Mutations in a nanobody designed against a MoaF-like domain

The target is a MoaF-like domain-containing protein from Pseudomonadota.

Target sequence: MENQSPDTKPLFAGRSFRVDYEGLSAHNCYAEDGATIRYEIVSGPYAGASGEARCLWQQVGDGVYAISWQEADGATVVHLDDFVRGRSRAFFTAADLSFYRMVGALTALPE

Starting nanobody, numbered sequentially along the chain: EVQLLESGGGEVQPGGSLRLSCAASGFTISDYYVSWYRQAPGKQREWVSTINPSGTIVYAESVKGRFTISRDNAKNTLYLQMSSLRAEDTAVYYCATPKGRRPSALGIAKVYWGQGTLVTVKP

Predicted complex (target, then binder):
């Protein structure tokens, strides 16, 4: 699966969002070109943690994007984010190979 | 083996104070994110506060200004100082730590839990 053309901005470019999964909330902030995510964990066992990664994206439906990146430790993250319905599905493989699947609300943050 | 043992719960009057302790063994508390949670009768478990290895602290909005998380690394013990207690703070309080020392992008981890200590704020 390849990135879409750089001449097309994704809906999330330059915007910030809150995701609320069971037991965990985060703020995801995307750069103006949509190619960098900065995240902050705002509740749960890792509350206060933050990170930044280059992310790859592909539009897979009307307002629906696959957004993925790899952490410095090799962990992998894939989001299936529906910005129209406000839903996020996440698939996460930790560096120790633990695998997690989560679903939750996706809400635009002011800015 | 990771073990977390909470203590210090009890009954208090509204406006009162309590200090909870969580003795940790099987890991070095200063190397991990460590948290307090609580569960009121009939409700879901609720995150209260987290302290990380660098000393960064985050609180749930409902307890900001009233609760203080801290740790004593020499005793390998996590604390929660609670003040200005209200009836809504009545719950079993748990300490918790995620399995991994480093956070993931989603903040997801398997979490080790203690057995809990009951705090009752009298009506």

All structures and effects on binding described here are computed predictions, not measurements.

Trial 1 mutates binder Gly100 to Arg in CDR3, where the glycine backbone hydrogen-bonds to target Tyr46. According to the structural model, the mutation increases binding. Arg100 keeps that bond and adds no firm contact, while binder Leu106 loses target Met102, so the contacts do not explain the gain. Replacing a flexible glycine may steady the loop. This variant becomes the parent sequence, the best design so far and the basis for further mutations.

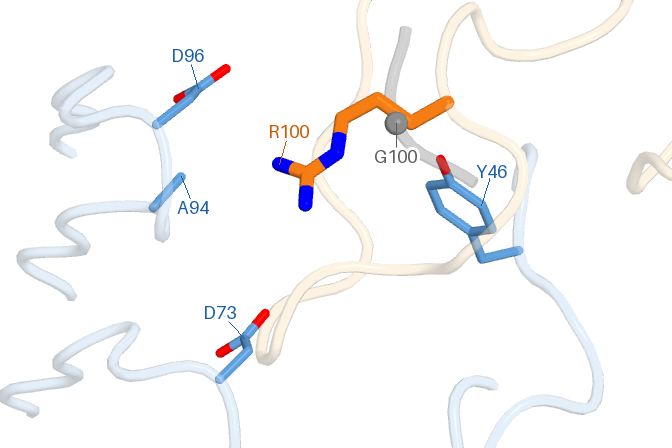
Gly100 to Arg, with the old residue in gray, the new in orange, and target Tyr46, Asp73, Ala94 and Asp96 in blue. These views use one predicted model apiece and draw its polar contacts as dashes; some don't hold up in repeat predictions, and the text doesn't count them.

Trial 2 mutates Thr50 to Met and Val58 to Thr in CDR2. The threonine hydrogen-bonds to the backbone of target Gly44, and the valine rests against target Ala47. The mutant is predicted to bind far less avidly than the parent sequence. Met50 meets target Pro45, Thr58 only grazes the target, and binder residues 47 and 50 both lose their bonds to target Gly44. This loop's backbone probably needs polar partners.

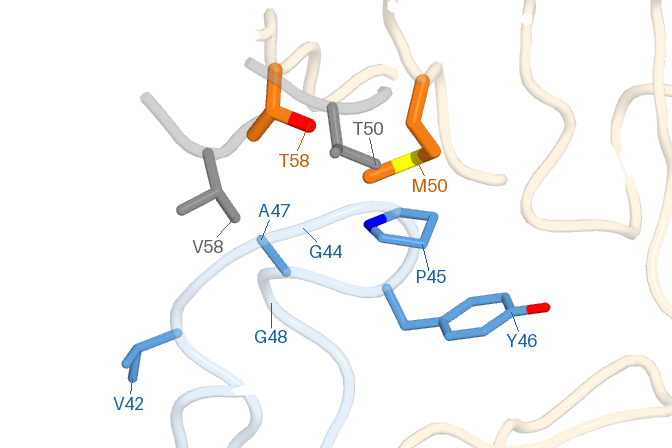
Thr50 to Met and Val58 to Thr, beside target Gly44, Pro45 and Ala47.

Trial 3 mutates Arg100 to Lys and Leu106 to Lys in CDR3. The arginine backbone bonds to target Tyr46, and the leucine touches target Val77. Predicted affinity is improved over the parent sequence. Lys100 keeps the bond and adds a salt bridge to target Asp96. Lys106 lies along target Val77, Phe92 and Met102 and hydrogen-bonds to His79 on the same sheet, plausibly suiting a hydrocarbon chain with a polar tip. Either mutation could be responsible, and both are carried forward.

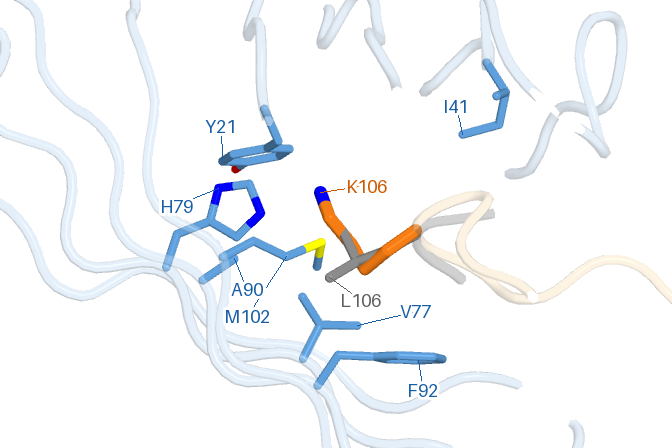
Leu106 to Lys, among target Val77, His79, Phe92 and Met102.

Trial 4 mutates Ala109 to His, at a CDR3 position against target Pro45 and Tyr46. Following this mutation, the nanobody is expected to bind less tightly. His109 leaves both residues and only brushes target Tyr100, while binder residues 104 to 106 each lose a contact. The ring is probably too large for the alanine's niche.

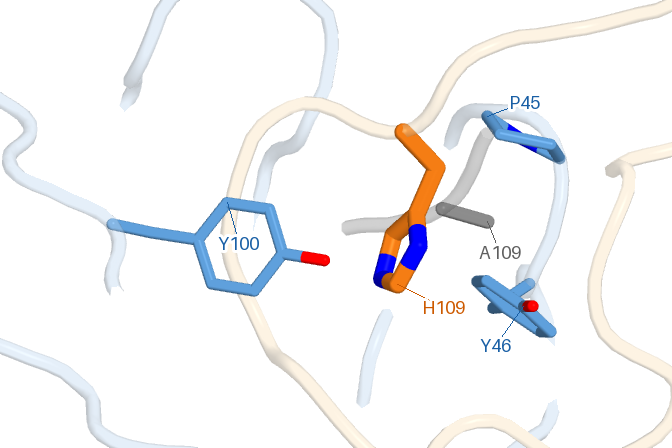
Ala109 to His, with target Pro45, Tyr46 and Tyr100.

Trial 5 mutates Arg102 to Tyr and Gly107 to Phe in CDR3. The arginine backbone bonds to target Tyr46, and the glycine lightly touches target Leu24, Ile41, Pro45 and Tyr46. Should the binder carry both mutations, its predicted affinity falls. Phe107 reaches target Leu24, but Tyr102 loses the backbone bond and binder Lys106 loses target His79 and Met102. Either new ring could be unseating CDR3.

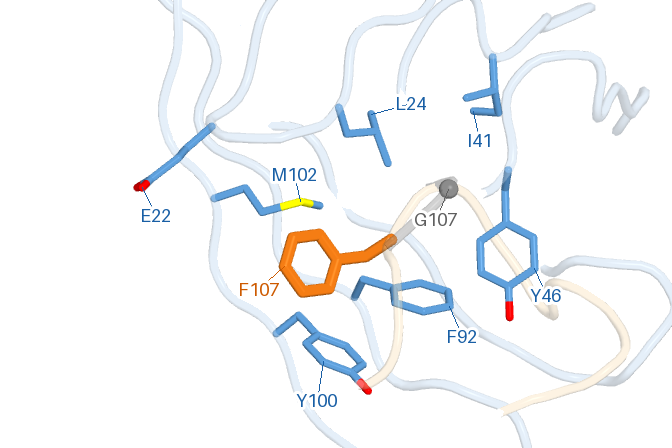
Gly107 to Phe, near target Leu24, Ile41 and Tyr46.

Trial 6 mutates Tyr33 to Ser in CDR1 and Lys106 to Phe. The tyrosine contacts target Tyr46 and Ala49, and the lysine spans target Val77, His79, Phe92 and Met102. According to the model, the pair decreases binding. Phe106 extends to target Tyr21, Leu24 and Ala90 but forfeits the lysine's hydrogen bond, and Ser33 scarcely reaches the target. Losing the tyrosine ring may outweigh the broader hydrophobic contact.

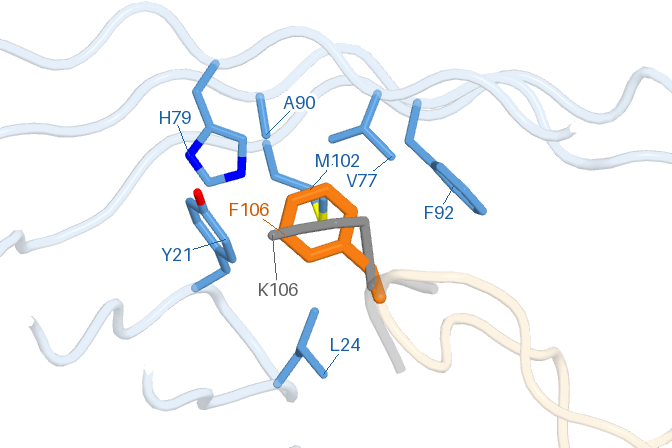
Lys106 to Phe, among target Tyr21, Leu24, His79 and Phe92.

Trial 7 mutates Pro103 to Asn, replacing a CDR3 residue seated on target Tyr46 and Ala49. The mutant is expected to bind less avidly than the parent sequence. Asn103 retains only target Tyr46, and binder Ala105 and Lys106 also lose contacts. Proline likely supplies both a nonpolar surface and a rigid turn.

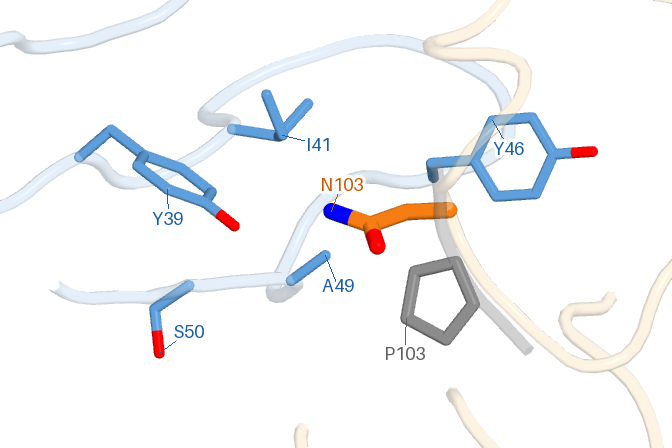
Pro103 to Asn, beside target Tyr46 and Ala49.

Trial 8 mutates Ala105 to Ser and Lys106 to Val. The alanine touches target Glu71 and Phe92, and the lysine crosses the hydrophobic patch to bond with target His79. Computed affinity is improved over the parent sequence. Ser105 meets target Tyr39 and hydrogen-bonds to target Trp69 and Glu71, the latter through its backbone as well. Val106 gives up the histidine bond but keeps target Val77, Phe92 and Met102. A small hydroxyl appears to suit the polar site and a compact hydrophobe its neighbor, although their effects are not separated. Both enter the parent sequence.

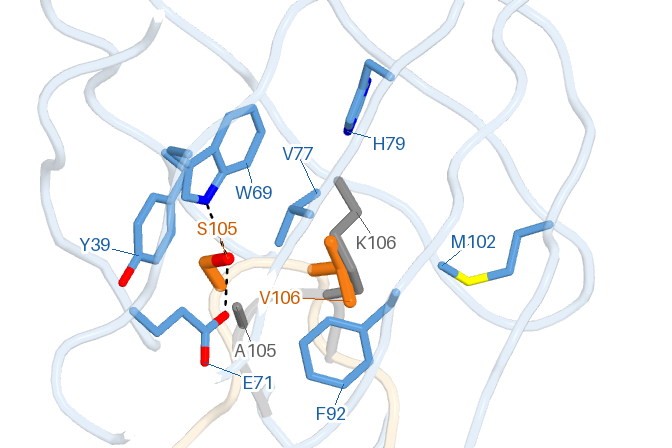
Ala105 to Ser and Lys106 to Val, with target Trp69, Glu71, Val77 and Phe92.

Trial 9 mutates Ser104 to Arg and Ser105 to Thr. The first serine touches target Phe92, and the second bonds to target Trp69 and Glu71. Following these mutations, the nanobody is predicted to bind much less tightly. Arg104 gains a salt bridge to target Asp96, but Thr105 loses target Trp69 and binder Lys110 loses target Ser98. The salt bridge may not compensate for crowding in this part of CDR3.

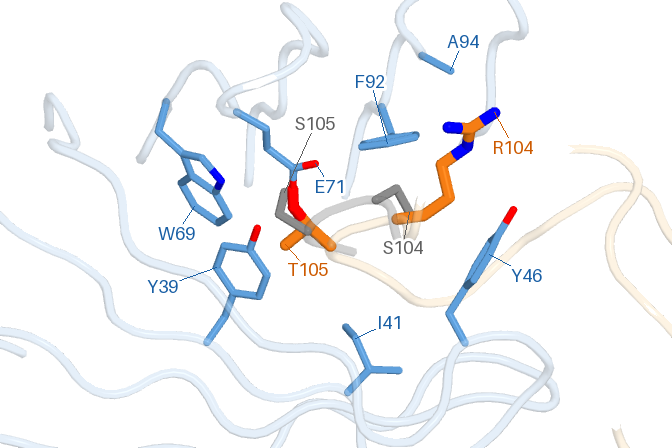
Ser104 to Arg and Ser105 to Thr, with target Tyr46, Trp69, Glu71 and Phe92.

Trial 10 mutates Thr50 to Met and Ile108 to Trp. The threonine bonds to target Gly44, and the CDR3 isoleucine nestles among target Leu24, Phe92, Tyr100 and Met102. Should the binder carry both, its modelled affinity falls sharply. Trp108 hydrogen-bonds to target Tyr100 but leaves target Leu24 and Met102, and Met50 again lacks the threonine's bond. Because Met50 also features in trial 2, the tryptophan need not be the cause.

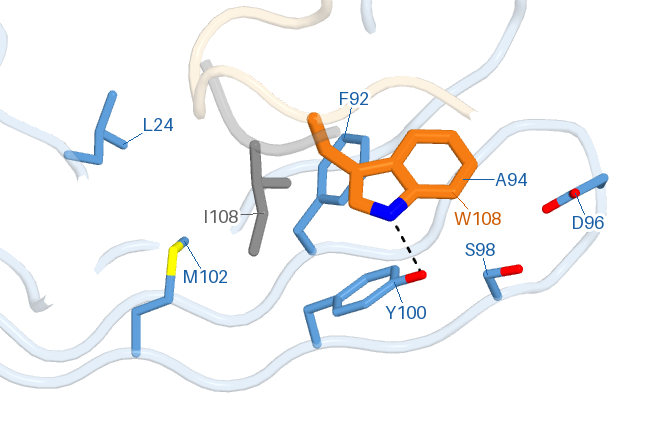
Ile108 to Trp, among target Leu24, Phe92, Tyr100 and Met102.

Trial 11 mutates Arg102 to Thr and Gly107 to Trp. The arginine backbone bonds to target Tyr46, and the glycine skims the surface around target Leu24 and Ile41. According to the model, these mutations decrease binding. Trp107 makes broad contact, including target Tyr21, Tyr39 and Trp69, but Thr102 has no stable partner and the nanobody shifts. As in trial 5, a ring here may fit only at a cost elsewhere, although both trials also remove the arginine.

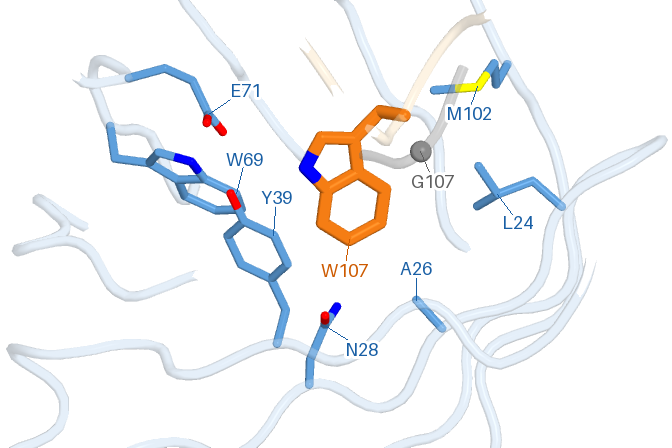
Gly107 to Trp, near target Leu24, Ala26, Tyr39 and Trp69.

Trial 12 mutates Tyr33 to Trp and Ser105 to Trp. The tyrosine lies on target Tyr46 and Ala49, and the serine bonds to target Trp69 and Glu71. The mutant is predicted to bind far less avidly than the parent sequence. Both rings spread over more surface, but the serine's bonds disappear and binder framework residue Trp47 loses target Ser43, Gly44 and Ala47. Extra bulk seems a poor substitute for these interactions.

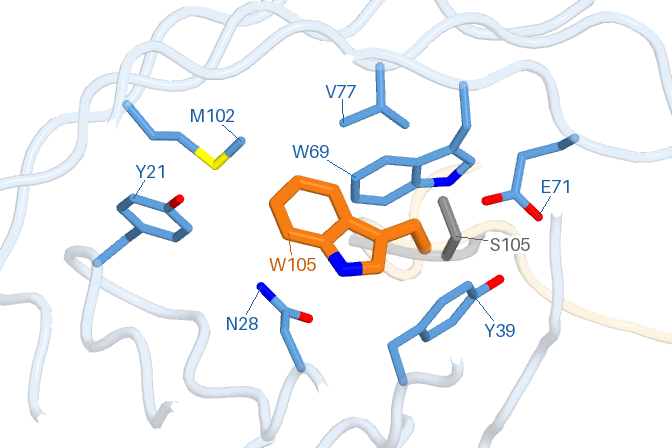
Ser105 to Trp, with target Tyr21, Tyr39, Trp69 and Glu71.

Trial 13 mutates Pro98 to Leu and Lys110 to Met in CDR3. The proline touches target Tyr46, and the lysine hydrogen-bonds to target Ser98. Predicted affinity is greatly diminished versus the parent sequence. Leu98 keeps its contact, while Met110 trades the bond for packing against target Asp96 and Tyr100. The nanobody moves, and its Trp47 again loses its usual partners. A less rigid loop base or the missing bond could be responsible.

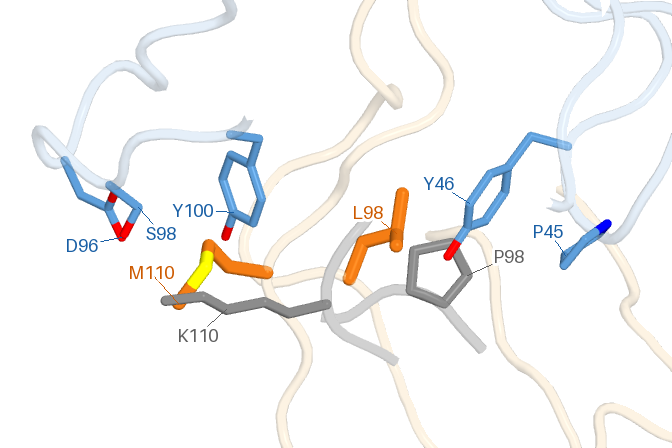
Pro98 to Leu and Lys110 to Met, with target Tyr46, Asp96, Ser98 and Tyr100.

Trial 14 mutates Ser104 to Gly, removing a side chain that rests on target Phe92. Following this mutation, the nanobody is expected to bind much less tightly. Gly104 makes only glancing contacts, binder Arg102 loses its bond to target Tyr46, and binder Ala109 leaves target Pro45. The added flexibility probably loosens CDR3 beyond the mutated site.

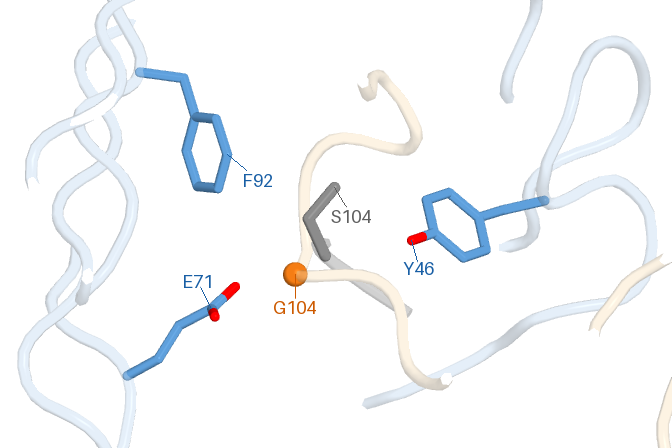
Ser104 to Gly, near target Tyr46, Glu71 and Phe92.

Trial 15 mutates Ser105 to Met and Ala109 to Phe. The serine bonds to target Trp69 and Glu71, and the alanine abuts target Pro45 and Tyr46. Should the binder carry both, its computed affinity falls steeply. Both positions lose these partners, with Met105 touching target Phe92 instead and Phe109 meeting target Tyr100 and Met102. Together with earlier trials, this suggests that neither site readily accepts a large side chain.

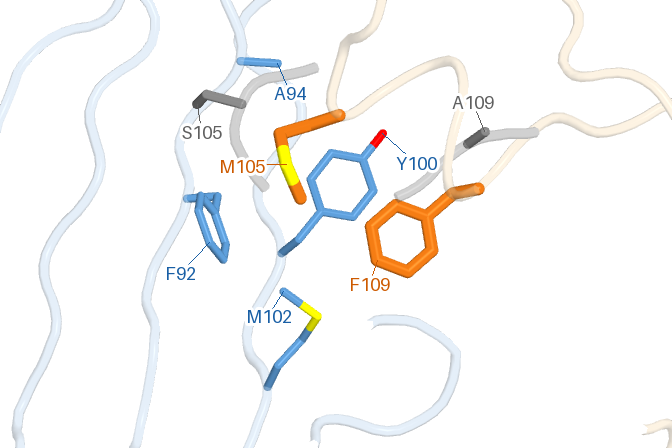
Ser105 to Met and Ala109 to Phe, with the old binder overlaid on the new pose beside target Phe92, Tyr100 and Met102.

Trial 16 mutates Tyr33 to Pro, replacing the aromatic ring that covers target Tyr46 and Ala49. According to the model, the mutation greatly decreases binding. Pro33 retains only target Tyr46, binder Ser105 loses its bond to target Trp69, and binder Val106 leaves target Val77. The tyrosine may help support CDR3, or proline may distort the backbone.

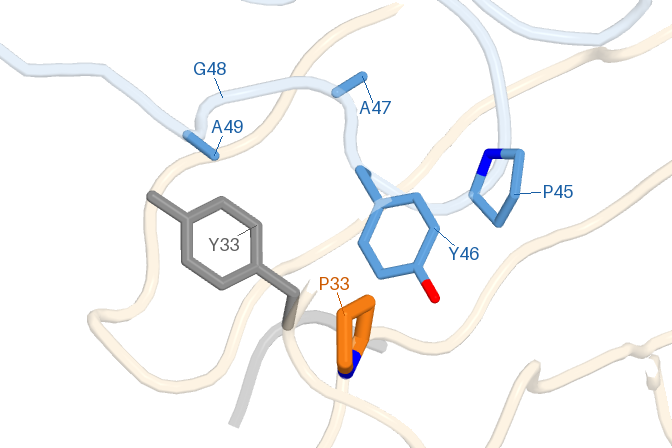
Tyr33 to Pro, beside target Pro45, Tyr46 and Ala49.

The best design overall is that of trial 8, which is predicted to bind far better than the starting nanobody. Its net mutations are Gly100 to Lys, Ala105 to Ser and Leu106 to Val.

Final sequence: EVQLLESGGGEVQPGGSLRLSCAASGFTISDYYVSWYRQAPGKQREWVSTINPSGTIVYAESVKGRFTISRDNAKNTLYLQMSSLRAEDTAVYYCATPKKRRPSSVGIAKVYWGQGTLVTVKP

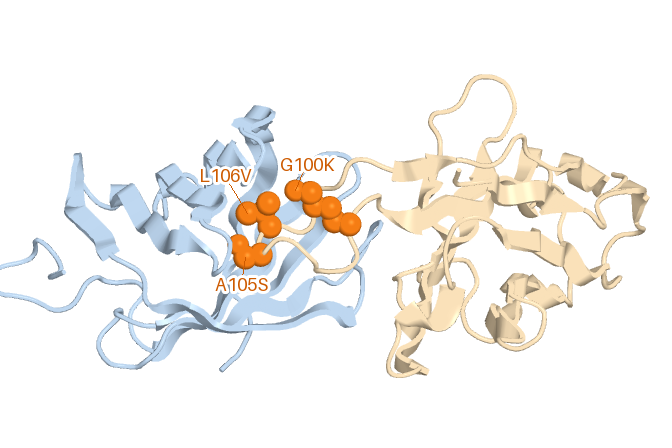
The final complex, with the target in pale blue, the binder in pale orange and side chains that differ from the start as orange spheres.

The predictions favor a binder that holds both the target loop from Ser43 to Ala47 and the adjoining sheet. On the loop, they favor aromatic Tyr33, rigid Pro103 and small Ala109 in the binder, with hydrogen bonds from Trp47, Thr50 and the backbones of residues 100 and 102. A long basic residue is preferred to glycine at binder position 100.

On the sheet, the models favor binder Ser104 against target Phe92 and a small hydroxyl at 105 for target Trp69 and Glu71. Aliphatic binder residues at 106 and 108 cover the patch around target Phe92 and Met102, although lysine is also accommodated at 106, and binder Lys110 bonds to target Ser98.

The predictions disfavor proline at binder position 33, asparagine at 103, glycine at 104 and rings at 109. Paired mutations also argue, less directly, against methionine at 50 and bulk at 105 or 107. Added contact area tends not to help when it displaces existing hydrogen bonds.